# A nanobody against YoeB: the interface, swap by swap

This site on YoeB, a putative bacterial mRNA interferase, mixes exposed leucines and tyrosines with acidic and basic side chains. A binder has to cover the greasy patches while leaving nearby polar groups with a partner or access to water. All structures and outcomes here come from computation, not experiment.

Target sequence: MKRERKRVAIFQPEFREDLRFWGKTERSAAIRVLDLIEAAMRDPLEGPGKPEPLRYLLAGCWSRRVTQEHRLVYRVTDEAIDFLQARYHY

Starting nanobody: QVQLQESGGGLVQAGGSLRLSCAASAAIRSFGVVGWYRQAPGKERAAAAAALSNGRTYAADSVKGRFTISRDNAKNTVYLQMNSLKPEDTAVYYCAASHGLSDNLPYWGQGTQVTVSS

Structure prediction before any mutation:
């Protein structure tokens, strides 16, 4: 049984700005972020993008690969998946 | 080698406020995550608050709504504003930073003591 609880998706303002950035600059990355969101909502721990648990300051968060250098970062709780970041800011 | 130096700790009464500062020897925009850990006596070091490079902040449930992390890239400084302090916030606070999200071990400061009296 893969899903025994319903979670809501939370899209933080900074995450929404990251997604807007991709939509303006690289459509394929924007579509991939949307695909990864859907995959994380189905199973936050497994699936595409090589999901990886983060440690230290971001313990409780996970990442998936958007591009070679950019990651989707989200926090998993019992109640929600909290989408935090969809690109690095240099 | 990156160096981090905390300041601003001290003794404060419950309900009070403190602002911690962390000066970095390298440009803080080069870090994927910066933040603060704390370690109370006899307890394990635990993350208190973090800031991602896109500006999103993340705080432990125990301090949510009371602690605010910020960064000033021009001054190469990370701040922790601590409000509504409680005796259980008494701990050594460590600034930490990591270039990547999955680095094994972040850079650490030496720590600054915060003591909250009842």
């Amino acid at each position: 049984m893969k899903r025994e609880r319903k979670r809501v998706a939370i899209f933080q303002p900074e995450f929404r700005e990251d997604l807007r950035f991709w939509g303006k600059t690289e459509r394929s990355a924007a579509i991939r972020v949307l695909d990864l969101i859907e995959a994380a909502m189905r199973d936050p721990l497994e699936g595409p993008g090589k999901p990886e648990p983060l440690r230290y300051l971001l313990a409780g968060c996970w990442s998936r690969r958007v591009t070679q250098e950019h990651r989707l970062v989200y926090r998993v709780t019992d109640e929600a998946i909290d989408f935090l970041q969809a690109r690095y800011h240099y | 080698q990156v160096q981090l130096q905390e300041s601003g700790g001290g003794l404060v009464q419950a309900g009070g406020s403190l602002r911690l500062s962390c000066a970095a020897s390298a440009a803080i925009r080069s870090f994927g995550v910066v933040g603060w850990y704390r370690q109370a006596p006899g307890k394990e070091r635990a993350a208190a608050a973090a800031a991602l490079s896109n500006g999103r902040t993340y705080a432990a449930d125990s301090v949510k709504g009371r602690f605010t992390i910020s960064r000033d890239n021009a001054k190469n400084t990370v701040y922790l504003q601590m409000n509504s302090l409680k005796p259980e916030d008494t701990a050594v606070y460590y600034c930490a930073a990591s270039h990547g999200l999955s680095d094994n071990l972040p850079y650490w400061g030496q720590g600054t003591q915060v003591t909250v009296s009842s």

Numbering is sequential along each chain, not an antibody scheme. In the starting model, the binder's framework Tyr37 and CDR3 meet the target loop carrying Tyr56 and Leu57, while CDR2 lies against target Leu84 and Gln85 and reaches Glu14 and Asp18 on a helix. Each step applies two swaps to the binder and is compared with the reference, the best design so far.

## CDR1 and the target's C-terminal tail

Step 1, Gly32→Ala in CDR1 with Leu105→Glu in CDR3, outperforms the start in silico and becomes the reference. Gly32 had no steady contact, whereas Ala32 packs on target Tyr88 and hydrogen-bonds to it through the backbone. Binder Ser30 and Arg29 also engage target Tyr88 and Tyr90, respectively, though binder Leu101 leaves Tyr88. Glu105 rests on target Tyr56 as the leucine did. A better-seated CDR1 may explain the gain, but neither swap is tested alone.

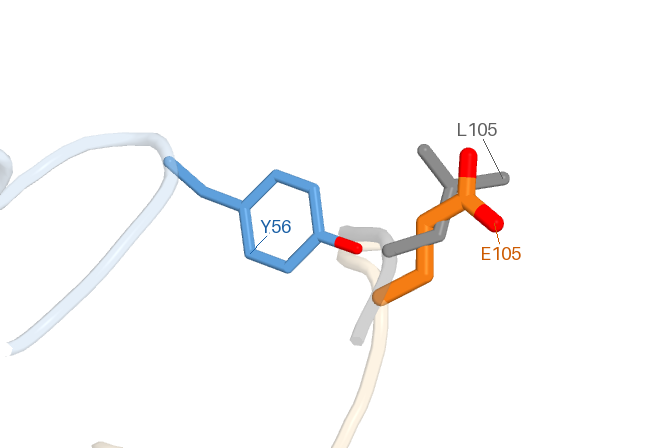
Leu105→Glu beside target Tyr56, with the old side chain gray, the new one orange and target residues blue. Dashes in these pictures mark polar contacts in a single prediction; the text goes by what most predictions agree on, which may be fewer bonds.

Step 2 pairs Arg29→Phe with Gly35→Met, both in CDR1, and comes out far behind in the prediction. Arg29 lay against target Tyr90 and Gly35 grazed target Leu57, but the variant has no reliable pose. Methionine may need room that glycine's position lacks.

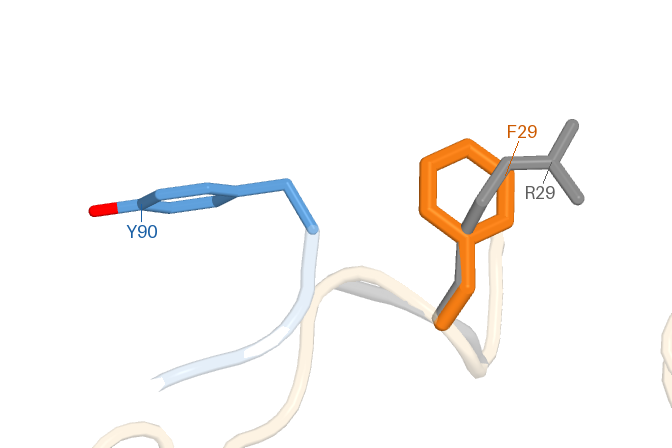
Arg29→Phe near target Tyr90, with the variant laid onto the earlier pose.

## CDR2 and the strand at target Leu84 and Gln85

With Val34→Trp in CDR1 and Leu52→Glu in CDR2, step 3 underperforms badly in silico. No convincing complex emerges. Leu52 packed against target Leu58, Leu84 and Gln85, a largely nonpolar setting where a carboxylate is probably costly. Tryptophan also adds considerable bulk where Val34 only brushed target Leu57.

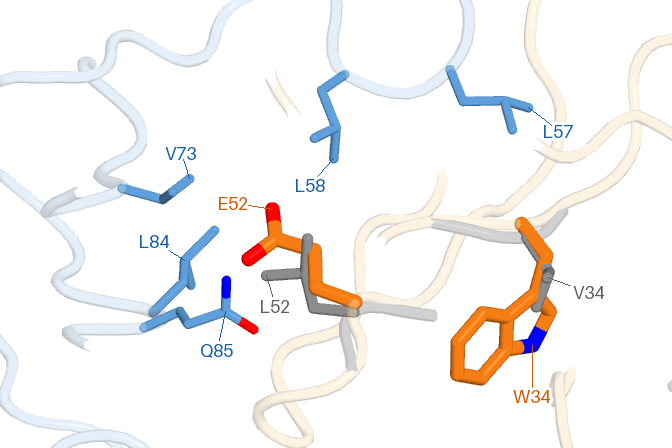
Leu52→Glu and Val34→Trp near target Leu57, Leu58 and Leu84, overlaid on the earlier pose.

Step 4, Ala32→Leu with Asn54→Gln, falls far behind in the prediction. Asn54, in CDR2, hydrogen-bonded to target Asp18 and the Leu84 backbone, and through its own backbone to target Gln85. Glutamine keeps the amide yet only skims target Glu14 and Leu84, suggesting that length matters. Leu32 meanwhile trades target Tyr88 for Leu58.

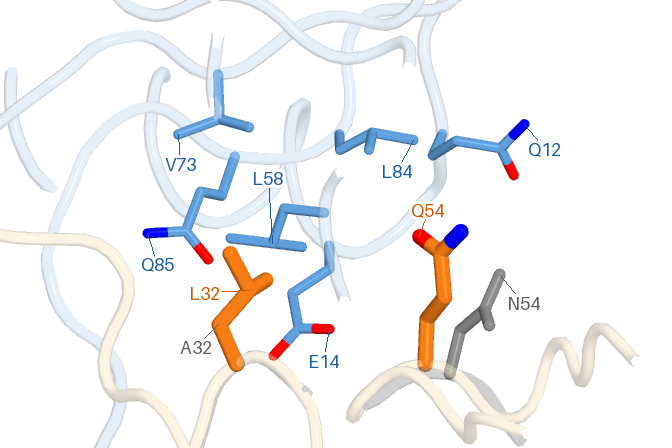
Asn54→Gln and Ala32→Leu near target Glu14, Leu58 and Leu84, with the old binder laid onto the new pose.

Asn54→Val and Ser102→Ala make up step 5, which heavily underperforms in silico. The binder's placement becomes uncertain. Both swaps remove hydrogen-bonding side chains: the amide that served target Asp18 and the CDR3 hydroxyl that served target Glu52.

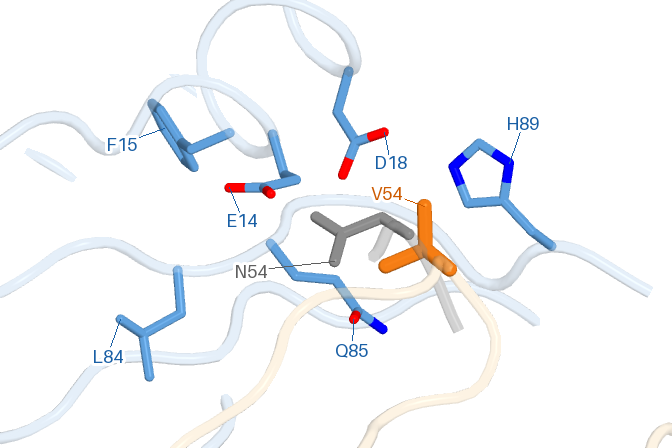
Asn54→Val near target Asp18, Leu84 and Gln85.

In step 6, Val34→Leu with Asn54→Leu comes out far behind in the prediction. The pose shifts, and Leu34 has no lasting contact. Leu54 makes backbone hydrogen bonds with target Gln85 and His89 and packs on target Arg71 and Tyr88, but abandons target Asp18. Leucine approximates asparagine's shape without its polarity, which may be what this spot needs.

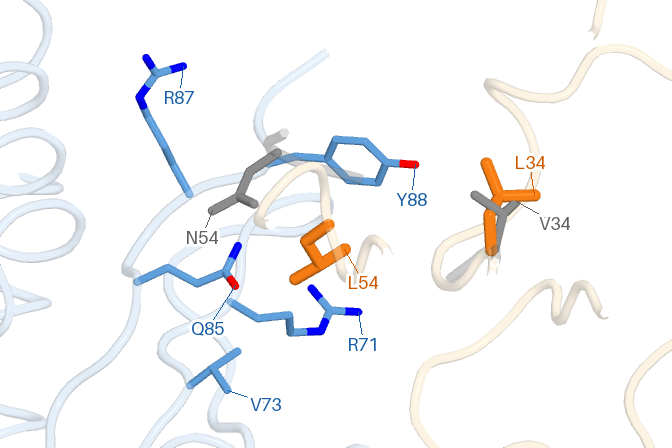
Asn54→Leu and Val34→Leu with target Arg71, Gln85 and Tyr88, the old binder laid onto the new pose.

Step 7 brings Ser30→Ala and Leu52→Lys, and underperforms by a wide margin in silico. It yields no dependable pose. Ser30 bonded to target Tyr88 through its backbone, which alanine retains, so suspicion falls more on the charge placed beside target Leu58 and Leu84.

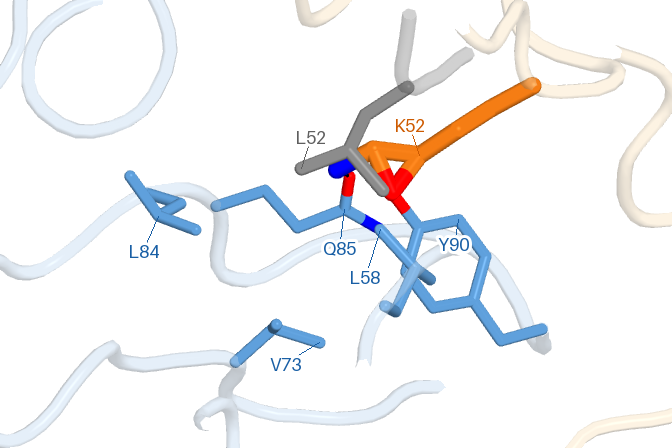
Leu52→Lys near target Leu58, Val73 and Leu84.

## The tail, target Arg71 and the Leu57 loop

Phe31→Tyr in CDR1 and Leu101→Lys in CDR3 put step 8 behind in the prediction. Position 31 stays peripheral, brushing target Tyr90 instead of Tyr88. Leu101 packed on target Arg71, while Lys101 lies on target Tyr88, perhaps avoiding the like charge. Binder Gly100 gains a backbone bond to that tyrosine, but binder Arg29 and Ser30 lose their hold on the tail.

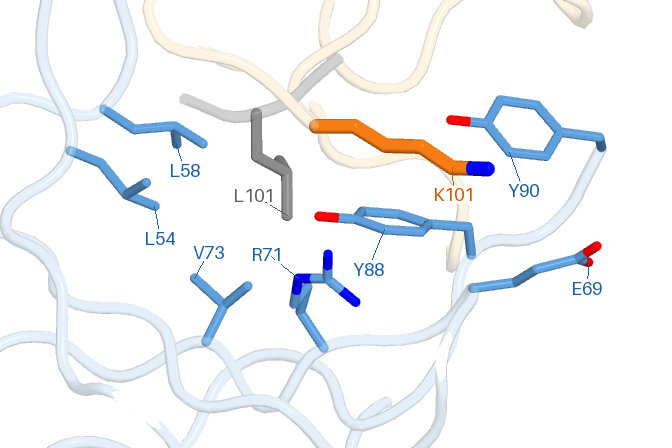
Leu101→Lys among target Leu54, Arg71 and Tyr88.

Step 9 combines Ser53→Arg and Tyr58→Arg in CDR2 and strongly underperforms in silico. Ser53 hydrogen-bonded to target Gln85 and the His89 backbone; Arg53 keeps only the His89 bond. Tyr58 packed on target Leu58, Cys61 and Arg75 and bonded to the Ala59 backbone, whereas Arg58 rests on target Leu58 and Leu84. The pose shifts and CDR1 loses contacts with the tail, which a new salt bridge from binder Arg56 to target Asp18 evidently cannot offset.

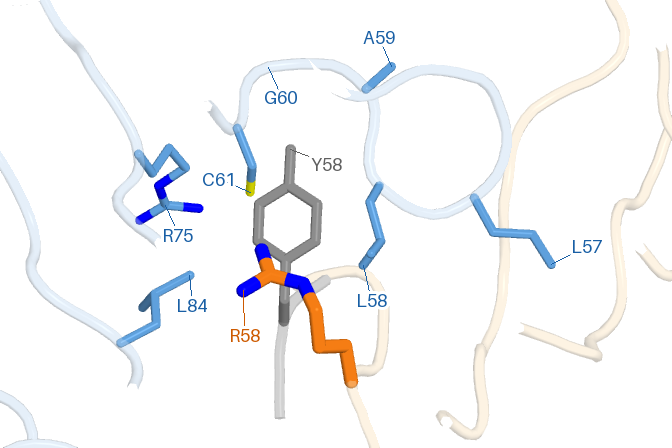
Tyr58→Arg near target Leu58, Ala59, Arg75 and Leu84.

Step 10, Ala32→Val with Leu101→Glu, lands far behind in the prediction. Glu101 forms a salt bridge with target Arg71, and Val32 packs on target Leu54, Arg71 and Tyr88. However, the binder moves, and its Tyr37 loses both packing and a hydrogen bond to target Tyr56. The local gains seem to come at the expense of the framework's grip.

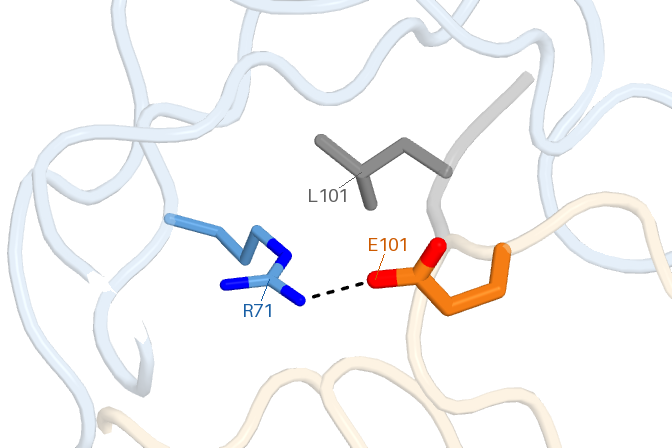
Leu101→Glu beside target Arg71, with the old binder laid onto the new pose.

## CDR2 between the helix and the strands

For step 11, Asn54→Thr and Arg56→Asn, the design underperforms severely in silico. No trustworthy pose remains. Threonine is polar but probably too short to reproduce Asn54's bonds. Arg56, also in CDR2, made a salt bridge with target Glu14, hydrogen-bonded to Gln12 and packed on Leu84; asparagine has neither its charge nor its reach.

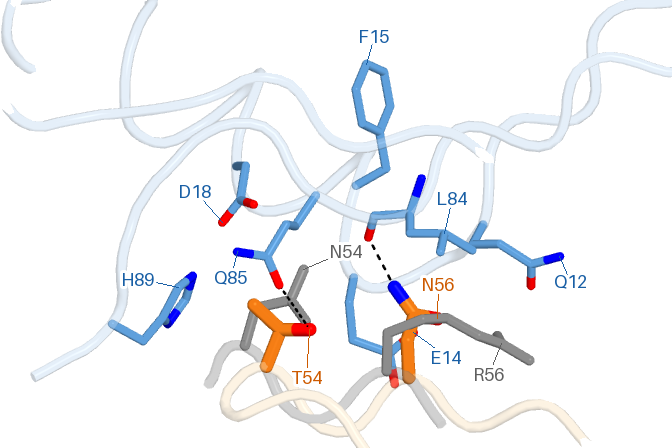
Asn54→Thr and Arg56→Asn near target Gln12, Glu14, Asp18 and Leu84.

Step 12 joins Gly35→Met with Leu52→Lys and comes out far behind in the prediction. As with each swap's earlier pairing, the binder finds no clear placement. Bulk near target Leu57 and charge near target Leu58 both remain suspects.

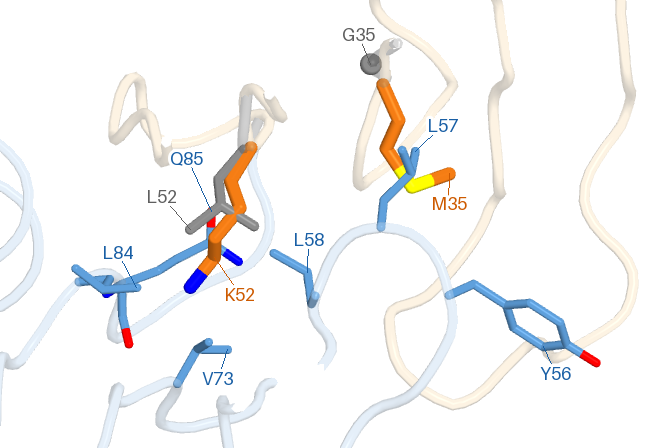
Leu52→Lys and Gly35→Met near target Leu57, Leu58 and Leu84, overlaid on the earlier pose.

Ala32→Ile with Asn54→Gln, step 13, greatly underperforms in silico. Ile32 leaves target Tyr88 for Leu54 and Arg71. Gln54 packs on target Glu14, Gln85 and His89 without asparagine's hydrogen bonds. The pose shifts, costing binder Tyr37 its bond to the target Tyr56 backbone.

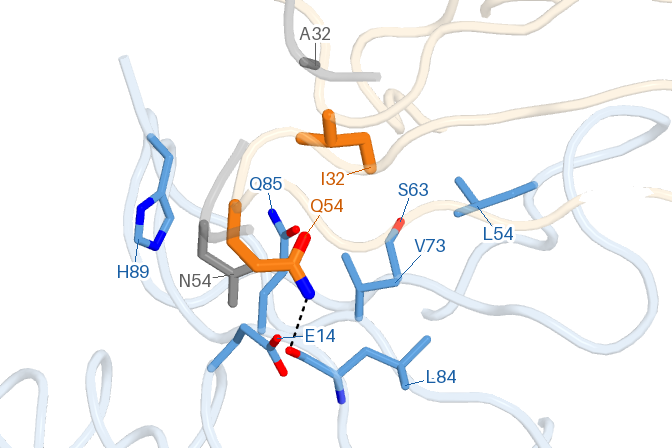
Asn54→Gln and Ala32→Ile near target Glu14, Leu54, Gln85 and His89.

Step 14 introduces Ser53→Pro and Asn104→Lys, and ends far behind in the prediction. Its pose is unresolved. Proline lacks both the hydroxyl and the backbone NH of serine, so it plausibly disrupts bonding to target Gln85 and His89. Asn104, in CDR3, made only glancing contact with target Tyr56.

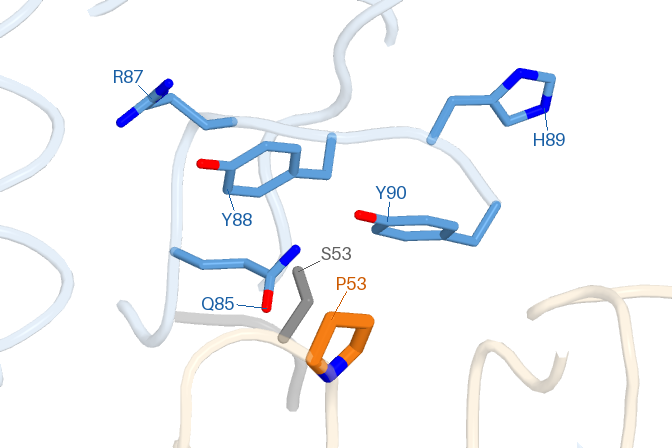
Ser53→Pro near target Gln85, Tyr88 and His89.

In step 15, Arg56→Tyr with Tyr58→Arg comes out ahead in the prediction and becomes the reference. Tyr56 gives up the salt bridge and hydrogen bond but still packs on target Gln12, Glu14 and Leu84, a surface that may suit a flat ring. Arg58 hydrogen-bonds to the backbone of target Leu57 and Ala59, despite the like charge of target Arg75 nearby. Binder Ala47 and Ala96 lose contact with target Leu57. Neither swap can take sole credit, but Arg58's presence here points to Arg53, or the pairing, as the trouble in step 9.

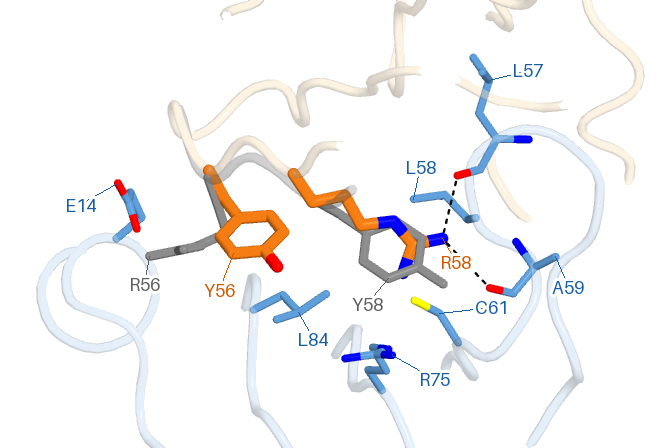
Tyr58→Arg and Arg56→Tyr near target Glu14, Leu57, Ala59, Arg75 and Leu84.

Step 16, Asn54→Arg with Ser102→Arg, underperforms the new reference in silico. The arginines replace hydrogen bonds with salt bridges, to target Asp18 and Glu52 respectively, but also approach target Arg87 and Arg71. Binder Ser53 loses its bonds to target Gln85 and His89. Repulsion and that disturbance probably outweigh the new ion pairs.

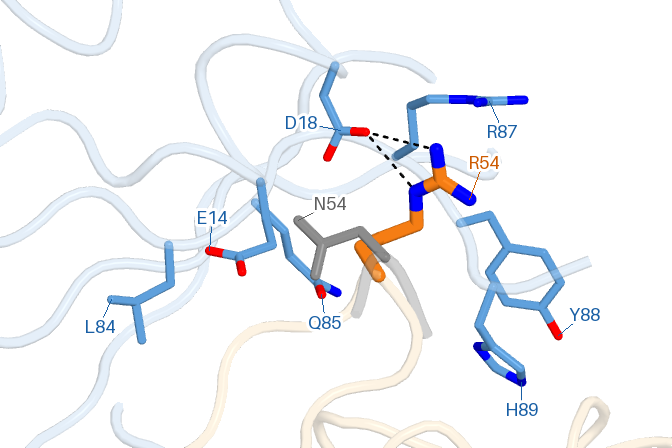
Asn54→Arg near target Asp18, Gln85 and Arg87.

Step 17 makes Arg29→Asn and Leu52→Val, and comes out behind in the prediction. Asn29 still packs on target Tyr90. Val52 keeps target Leu58 and Gln85 but no longer reaches Leu84. Binder Ser53 and Asn54 lose their backbone bonds to target Gln85, and binder Arg58 its bond to target Leu57, suggesting that the smaller side chain supports CDR2 less well.

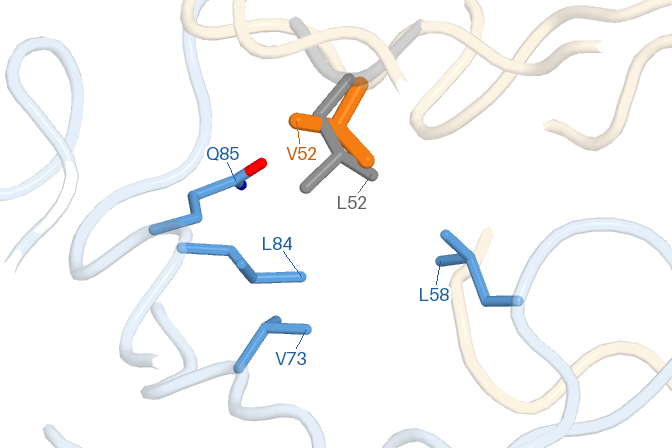
Leu52→Val among target Leu58, Val73, Leu84 and Gln85.

## The whole interface

The best design is that of step 15, carrying Gly32→Ala, Arg56→Tyr, Tyr58→Arg and Leu105→Glu. It far outperforms the start in silico, with a confidently predicted interface.

Final nanobody: QVQLQESGGGLVQAGGSLRLSCAASAAIRSFAVVGWYRQAPGKERAAAAAALSNGYTRAADSVKGRFTISRDNAKNTVYLQMNSLKPEDTAVYYCAASHGLSDNEPYWGQGTQVTVSS

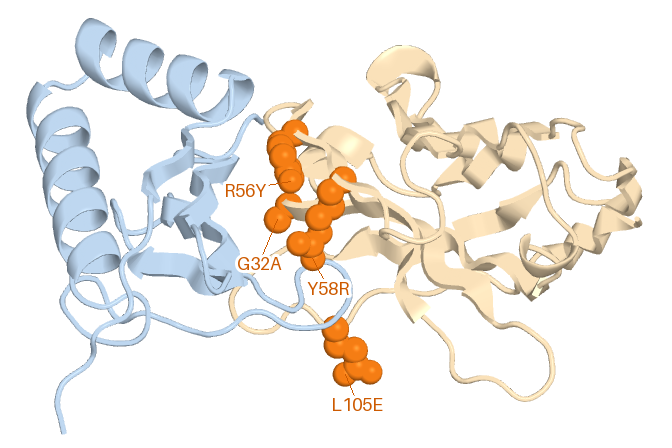
The final complex, with the target pale blue, the binder pale orange and side chains that differ from the start as orange spheres.

Because swaps came in pairs, preferences at single positions are inferences. The predictions favor a CDR2 with leucine at 52 against target Leu58 and Leu84, and compact hydrogen-bonding residues, Ser53 and Asn54, facing target Gln85, His89 and Asp18. Next to them, they favor binder Tyr56 and Arg58 together, the ring covering target Leu84 and the arginine bonding to the target's loop backbone.

Elsewhere, the favored binder has a small alanine at 32 against target Tyr88, leucine at 101 on target Leu54 and Arg71, and Ser102 bonding to target Glu52. Its Tyr37, never varied, holds target Tyr56 and Leu57, with binder Glu105 and Pro106 also packing on that tyrosine.

The predictions argue against charge at binder positions 52 and 101, replacing Ser53 or Asn54, and added bulk at 32, 34 or 35. They also give no support to gaining a salt bridge at the cost of the hydrogen bonds around it.